# A minibinder against an acidic site on a Fusarium WD repeat protein

An exposed, acid-rich surface is a difficult place to bind, because its carboxylates are already well solvated and a binder must compensate for any water it displaces. The site on this WD repeat containing protein from Fusarium posed that problem, with acidic side chains spread over its strands and neighboring loops.

Target sequence: MDIAGVLDVEELEKDGIELIVTTETQKTGWKINKSPATVDDLSILRLQLTKPPVNRIDLRTPLETTVTAKNSRGVRIQDALDAIYKAYKNTPDEDLEEPYLAGFEWDSQESWTELVVHLRTTPASN

Starting minibinder, 64 residues in four helices: SPEALFRSLSDEEKRELMRYYLKMFKRKKAAGTLTGAEAAQKREYRRIFFRNDPDEYREVKREL

Structure prediction before any mutation:
């Protein structure tokens, strides 16, 4: 464990540590080609992306793009959305079949260092 | 469509469908026998499960 209980993502597998993604990421109302400042509730952006927090995480989109969010004090929801936005900010709406963030999935049987980015067609969560 | 079928199921039927496919994908991935077509199906079904019932999807995975 490093700064303020922030884990090195590369050590998770060795230590058998499972991540839990913060559920507020399922209800952002955010389109990935728009600024993270457009989320429905700005206060969620300062939350840690995962429990326990990690210093780095890869994010794989269904459009086969992988981006990286880094923060030595723990990757926040803002950091993740910023990284995704940087990759998609110039992608017009007509090129995004599923523009809204549905959330992030962690699955150690797929990857210990990567979250799956889930998208959907509507802003509403279930 | 697979998503329309899933959405039409009862809560119990959704859980059983999720258990069936997730168990099958887990077994094949561990055995190294997951084909390209099956990997694509896995990605599609995970999207369907997550979009429609993310909390239950996570709980079913935890049980497996």
């Amino acid at each position: 464990m490093d700064i303020a209980g922030v884990l090195d993502v590369e050590e998770l597998e060795k230590d058998g540590i499972e991540l839990i993604v913060t559920t507020e990421t399922q209800k952002t109302g955010w389109k990935i080609n728009k600024s993270p400042a457009t989320v429905d509730d700005l206060s969620i952006l300062r939350l840690q992306l995962t429990k326990p927090p990690v210093n780095r995480i890869d994010l794989r989109t269904p459009l086969e793009t992988t981006v990286t969010a880094k923060n030595s004090r723990g990757v926040r929801i803002q950091d993740a959305l910023d990284a995704i936005y940087k990759a998609y900010k110039n992608t017009p709406d007509e090129d995004l079949e599923e523009p809204y963030l549905a959330g992030f999935e962690w699955d150690s049987q797929e990857s210990w260092t990567e979250l799956v980015v889930h998208l959907r067609t509507t802003p509403a969560s279930n | 469509s697979p998503e329309a079928l899933f959405r039409s199921l009862s809560d119990e039927e959704k859980r059983e469908l999720m258990r069936y496919y997730l168990k099958m994908f887990k077994r094949k991935k561990a055995a190294g026998t997951l084909t390209g077509a099956e990997a694509a199906q896995k990605r599609e079904y995970r999207r369907i499960f997550f979009r429609n019932d993310p909390d239950e999807y996570r709980e079913v995975k935890r049980e497996l």

All structures and outcomes here were predicted computationally, and none was measured in an experiment. Each variant was made from the working design, meaning the best one up to that point, and compared with it.

## Helix 2 and the edge of helix 4

When it came to editing binder Lys14 to Arg, predicted binding stayed about where it was. Neither side chain made a lasting contact with the target from this helix 2 position, and Lys14 was retained.

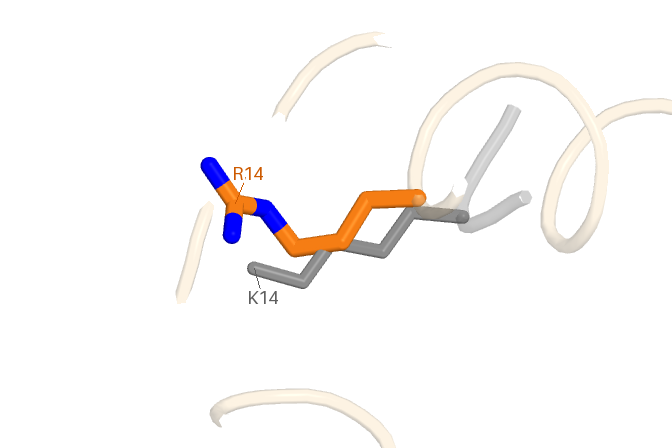
Binder Lys14 to Arg, with the old side chain in gray and the new in orange; target residues, blue in close-ups, are too distant to appear. Dashes in these pictures mark polar contacts in a single prediction; the text counts only contacts that most of the models share.

The edit modeled next was binder Arg58 to Leu, and it appeared to enhance binding. On helix 4, the arginine had only grazed target Thr23 and Gln26, whereas leucine rested against target Glu105. A glutamate has nonpolar methylene groups beneath its charge, and covering them may explain the gain. Leu58 entered the working design.

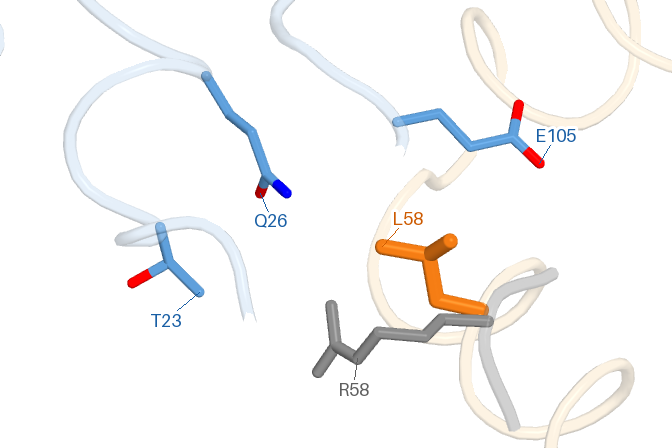
Binder Arg58 to Leu, with target Thr23, Gln26 and Glu105.

Next to the working design, the binder Tyr20 to Phe variant was predicted to bind about equally well. With or without its hydroxyl, this helix 2 ring had no persistent contact with the target. Tyr20 stayed.

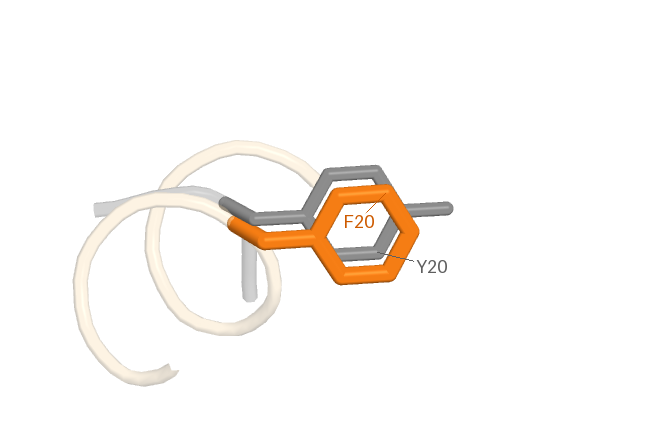
Binder Tyr20 to Phe, with no target residue near enough to show.

## The basic side chains of helix 3

The binder Lys42 to Leu variant was computed to bind about as well as the working design. Lysine had formed a salt bridge with target Glu110, and leucine put nothing in its place. The bridge may have been dispensable because binder Lys29 and Arg46 also paired with that loop glutamate. The edit was not kept.

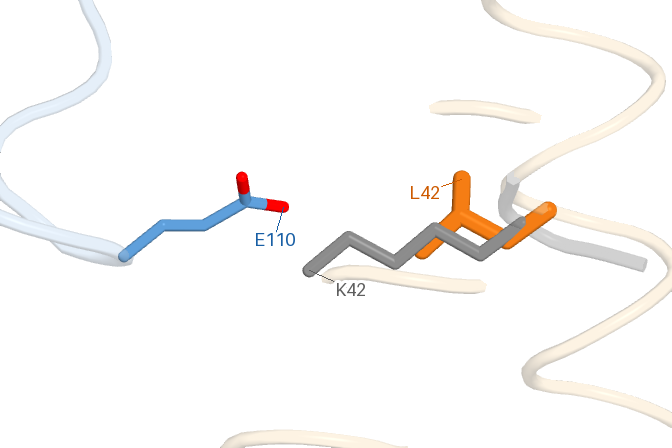
Binder Lys42 to Leu, with target Glu110.

Changing binder Arg47 to Gly brought an improvement in predicted binding. Arginine had brushed target Glu98 and His118, and glycine kept only a faint contact with His118. Elsewhere, binder Arg43 gained a salt bridge to target Glu64, and binder Lys29 settled against target Glu110. Removing a long, poorly engaged side chain may have let others find better partners. Gly47 was carried forward.

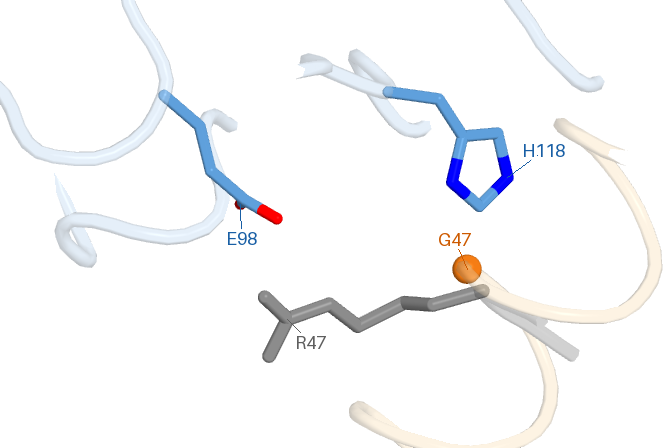
Binder Arg47 to Gly, with target Glu98 and His118.

## The target strand and loop around Glu105

Predicted affinity for the binder Tyr57 to Lys variant fell sharply. On helix 4, tyrosine had both lain against target Glu105 and hydrogen-bonded to it. With lysine, the binder could not be placed reliably on the target, suggesting that an opposite charge was no substitute for the ring and its hydroxyl. Tyr57 stayed.

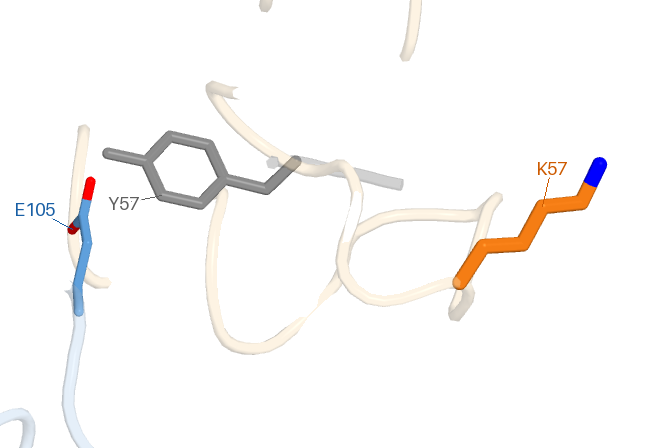
Binder Tyr57 to Lys, overlaid on the working design's pose, with target Glu105.

As for binder Phe50 to Ala together with Lys61 to Gly, modeled binding got much worse. Phe50, on helix 3, had covered target Ala102, Gly103, Phe104, Glu105 and His118, while alanine scarcely reached His118. Glycine gave up the salt bridges from binder Lys61 to target Glu105 and Asp107.

The binder shifted, gaining contacts with target Gln109 and Ser125 while its Lys29 and Arg43 lost their glutamate partners. The cost could not be divided between the two edits, and neither was kept.

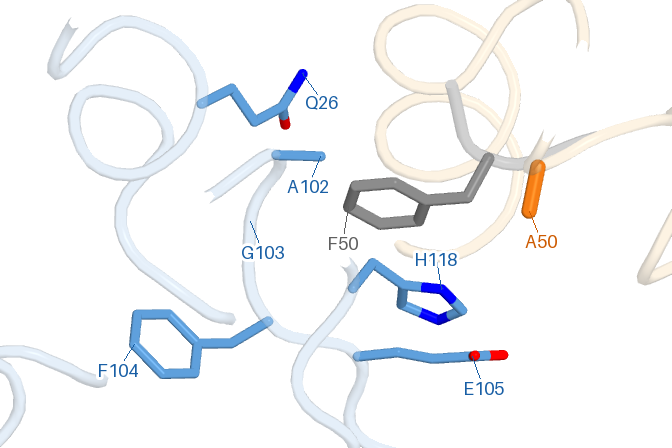
Binder Phe50 to Ala, with target Gln26, Ala102 through Glu105, and His118.

Binder Arg7 to Ser and Lys61 to Asn were modeled together, and they appeared to strengthen binding. Position 7, on helix 1, had no regular target partner before or after. At position 61, on helix 4, the salt bridges gave way to a hydrogen bond with target Asp107, and binder Lys26 gained a hydrogen bond to target Gln109. A short amide may cost less to immobilize than a flexible lysine, although neither edit was tried alone. Both joined the working design.

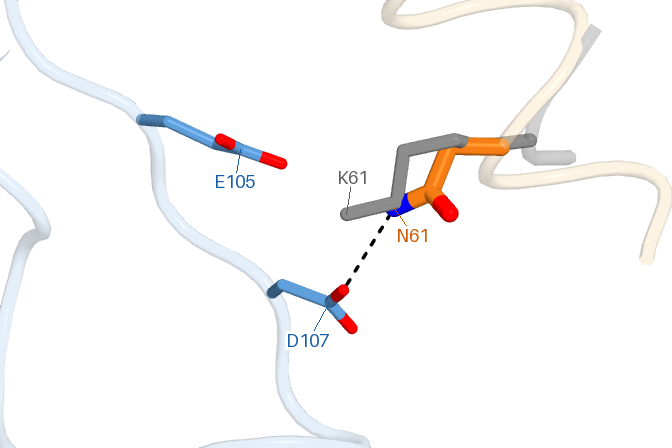
Binder Lys61 to Asn, with target Glu105 and Asp107.

Compared with the working design, the binder Tyr57 to Asn variant was predicted to bind far worse. Asparagine hardly met target Glu105, probably being too short to reproduce the tyrosine's hydrogen bond or its broad contact. Binder Arg46 also lost its close fit against target Glu110, although binder Lys26 drew against target Gln109. The edit was dropped.

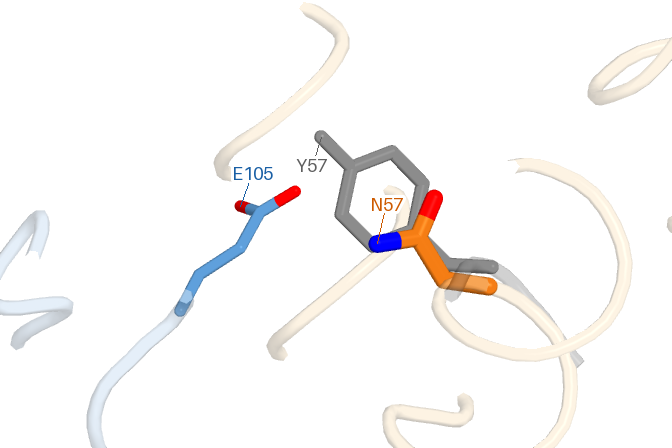
Binder Tyr57 to Asn, with target Glu105.

The binder Asn61 to Gly variant bound less well in the prediction. The hydrogen bond to target Asp107 disappeared, and a new backbone hydrogen bond between binder Arg51 and target Arg120 evidently did not compensate. Glycine may also have loosened the end of helix 4. Asn61 was retained.

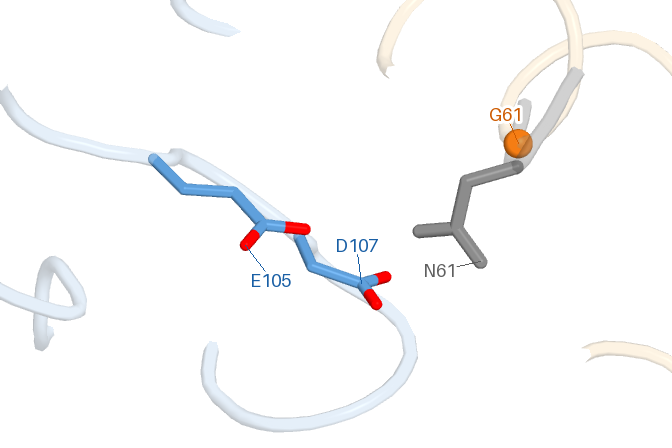
Binder Asn61 to Gly, with target Glu105 and Asp107.

Editing binder Lys29 to Ser gave no real shift in predicted binding. From helix 2, lysine had hydrogen-bonded to the backbone of target Gln109 and lain along target Glu110 in a salt bridge. Serine kept none of this, so these loop contacts apparently contributed little net stability, much as with binder Lys42. The working design kept Lys29.

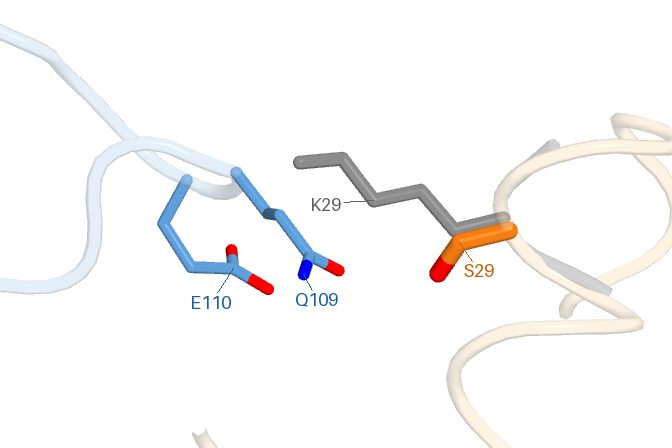
Binder Lys29 to Ser, with target Gln109 and Glu110.

## The face formed by helices 3 and 4

Predicted affinity for the variant combining binder Arg51 to Trp and Pro54 to Ala dropped steeply. Tryptophan still leaned on target Arg120, but lacked the arginine's salt bridge to target Glu98 and its hydrogen bond to the backbone of target Leu119. Alanine only skimmed target Gln26, where proline had fitted closely. The lost polar contacts were a plausible cause, but the pair could not be separated. Both edits were discarded.

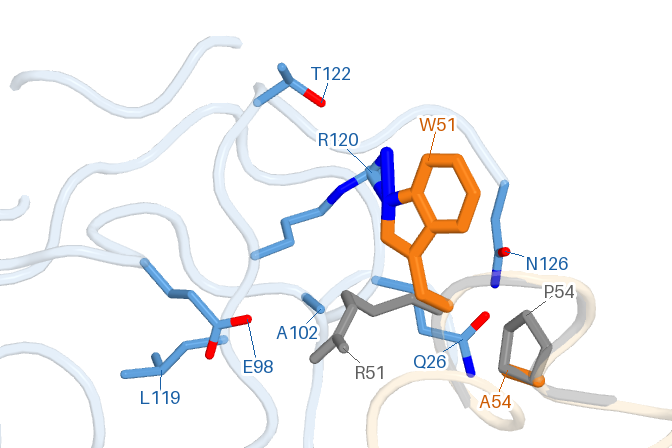
Binder Arg51 to Trp and Pro54 to Ala, with target residues including Gln26, Glu98, Leu119 and Arg120.

When it came to binder Phe50 to His, computed binding got far worse. Histidine remained against target Ala102, Gly103 and His118 but no longer covered Phe104 or Glu105. Binder Arg51, Asp55 and Asn61 gained hydrogen bonds, while binder Lys26 lost its bond to target Gln109. The smaller, more polar ring probably made a poorer cover for the strand, where target Gly103 leaves room for a flat hydrophobic group. Phe50 stayed.

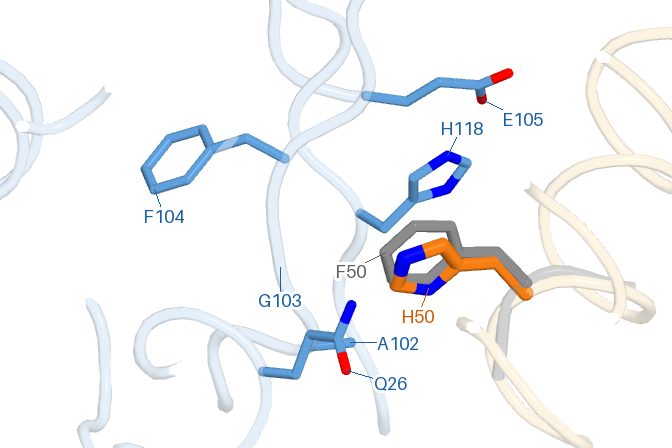
Binder Phe50 to His, with target Gln26, Ala102 through Glu105, and His118.

The edit modeled in this case was binder Tyr57 to Asp, and it appeared to impair binding severely. No dependable arrangement of the complex emerged, so new contacts could not be assigned. Aspartate removed the ring that had rested on target Glu105 and presumably added repulsion between carboxylates. It was not adopted.

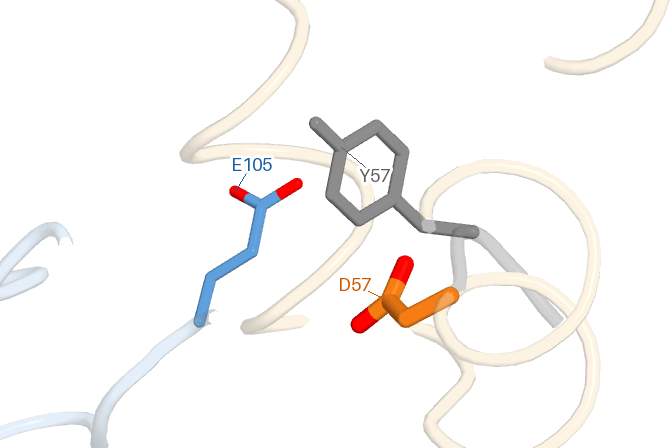
Binder Tyr57 to Asp, overlaid on the working design's pose, with target Glu105.

Beside the working design, the binder Pro54 to Trp variant was predicted to bind worse. Tryptophan kept the proline's contact with target Gln26, added a hydrogen bond to it and reached target Thr23, so local contacts did not explain the decline. Binder Arg46, however, lost its salt bridge to target Glu110. The bulky ring may have disturbed the wider fit, or proline may have helped shape the start of helix 4. Pro54 remained.

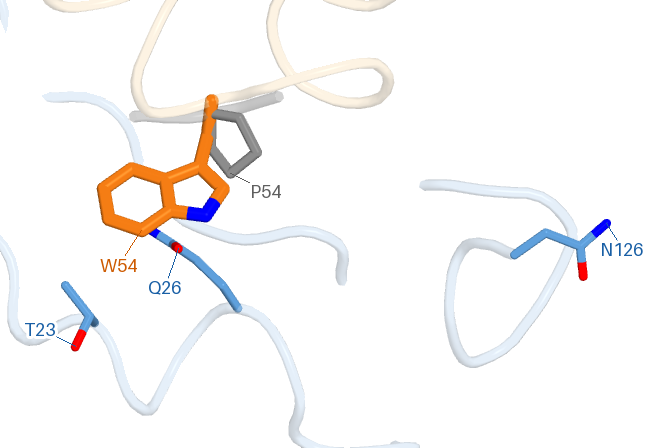
Binder Pro54 to Trp, with target Thr23, Gln26 and Asn126.

The binder Phe50 to Leu variant was computed to bind much more weakly, and its position on the target was uncertain. Leucine is hydrophobic but lacks the flat face that had spanned target Ala102 through Glu105 and His118. Taken with histidine, this suggested that the patch needed both ring shape and nonpolar character. Phe50 was kept.

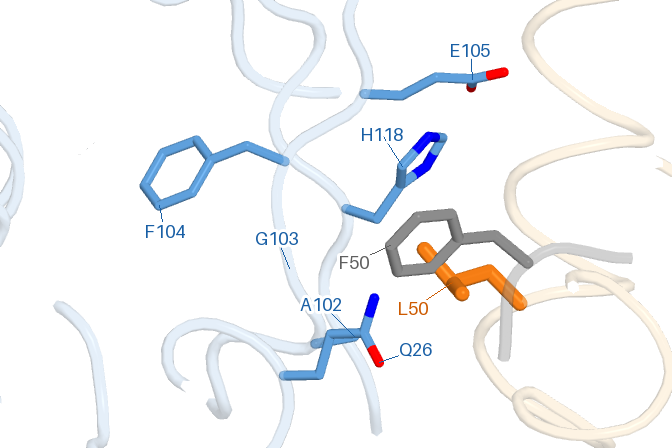
Binder Phe50 to Leu, with target Gln26, Ala102 through Glu105, and His118.

Introducing binder Pro54 to Lys with Tyr57 to Met produced a large decline in predicted binding. Lysine preserved the contact with target Gln26, but methionine made only glancing contact with target Glu105, and binder Leu58 came away from that glutamate too. Losing the tyrosine would fit the other results at position 57, though losing the proline may also have mattered. Neither edit was kept.

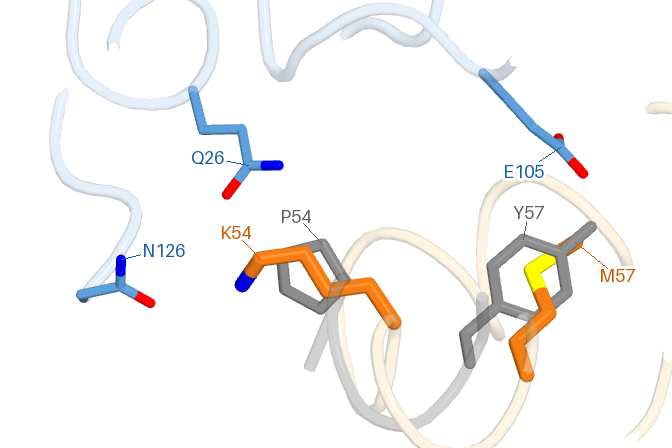
Binder Pro54 to Lys and Tyr57 to Met, with target Gln26, Glu105 and Asn126.

## The interface as a whole

The best design carried Arg7 to Ser, Arg47 to Gly, Arg58 to Leu and Lys61 to Asn. It was predicted to bind far better than the starting design, and its interface was modeled with confidence.

Final sequence: SPEALFSSLSDEEKRELMRYYLKMFKRKKAAGTLTGAEAAQKREYRGIFFRNDPDEYLEVNREL

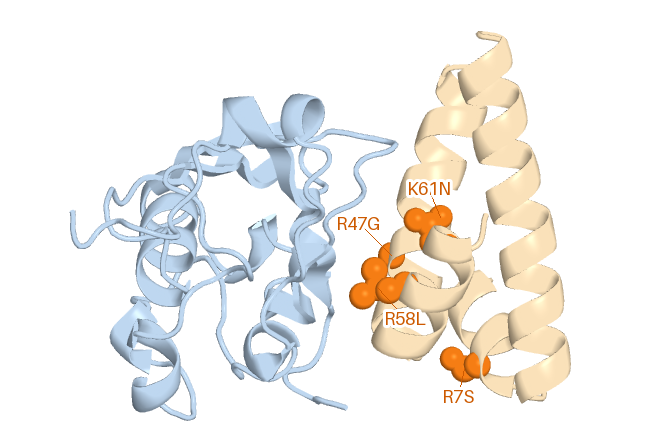
The final complex, with the target in pale blue, the binder in pale orange and side chains that differ from the start as orange spheres.

The predictions favored a binder built around two aromatic residues: Phe50, covering the target strand around Gly103, and Tyr57, offering both a ring and a hydrogen bond to target Glu105. Around them, they favored leucine at binder position 58, proline at 54, glycine over arginine at 47, and a short hydrogen-bond donor at 61 for target Asp107. Binder Arg51, linking target Glu98 and Leu119, also seemed worth preserving, although it was never edited alone.

Positive charge by itself was a poor guide on this acidic surface, since binder Lys29 and Lys42 could each be replaced with little predicted effect. The edits to avoid, on these predictions, were smaller or nonaromatic side chains at binder positions 50 and 57, tryptophan at 54 and glycine at 61.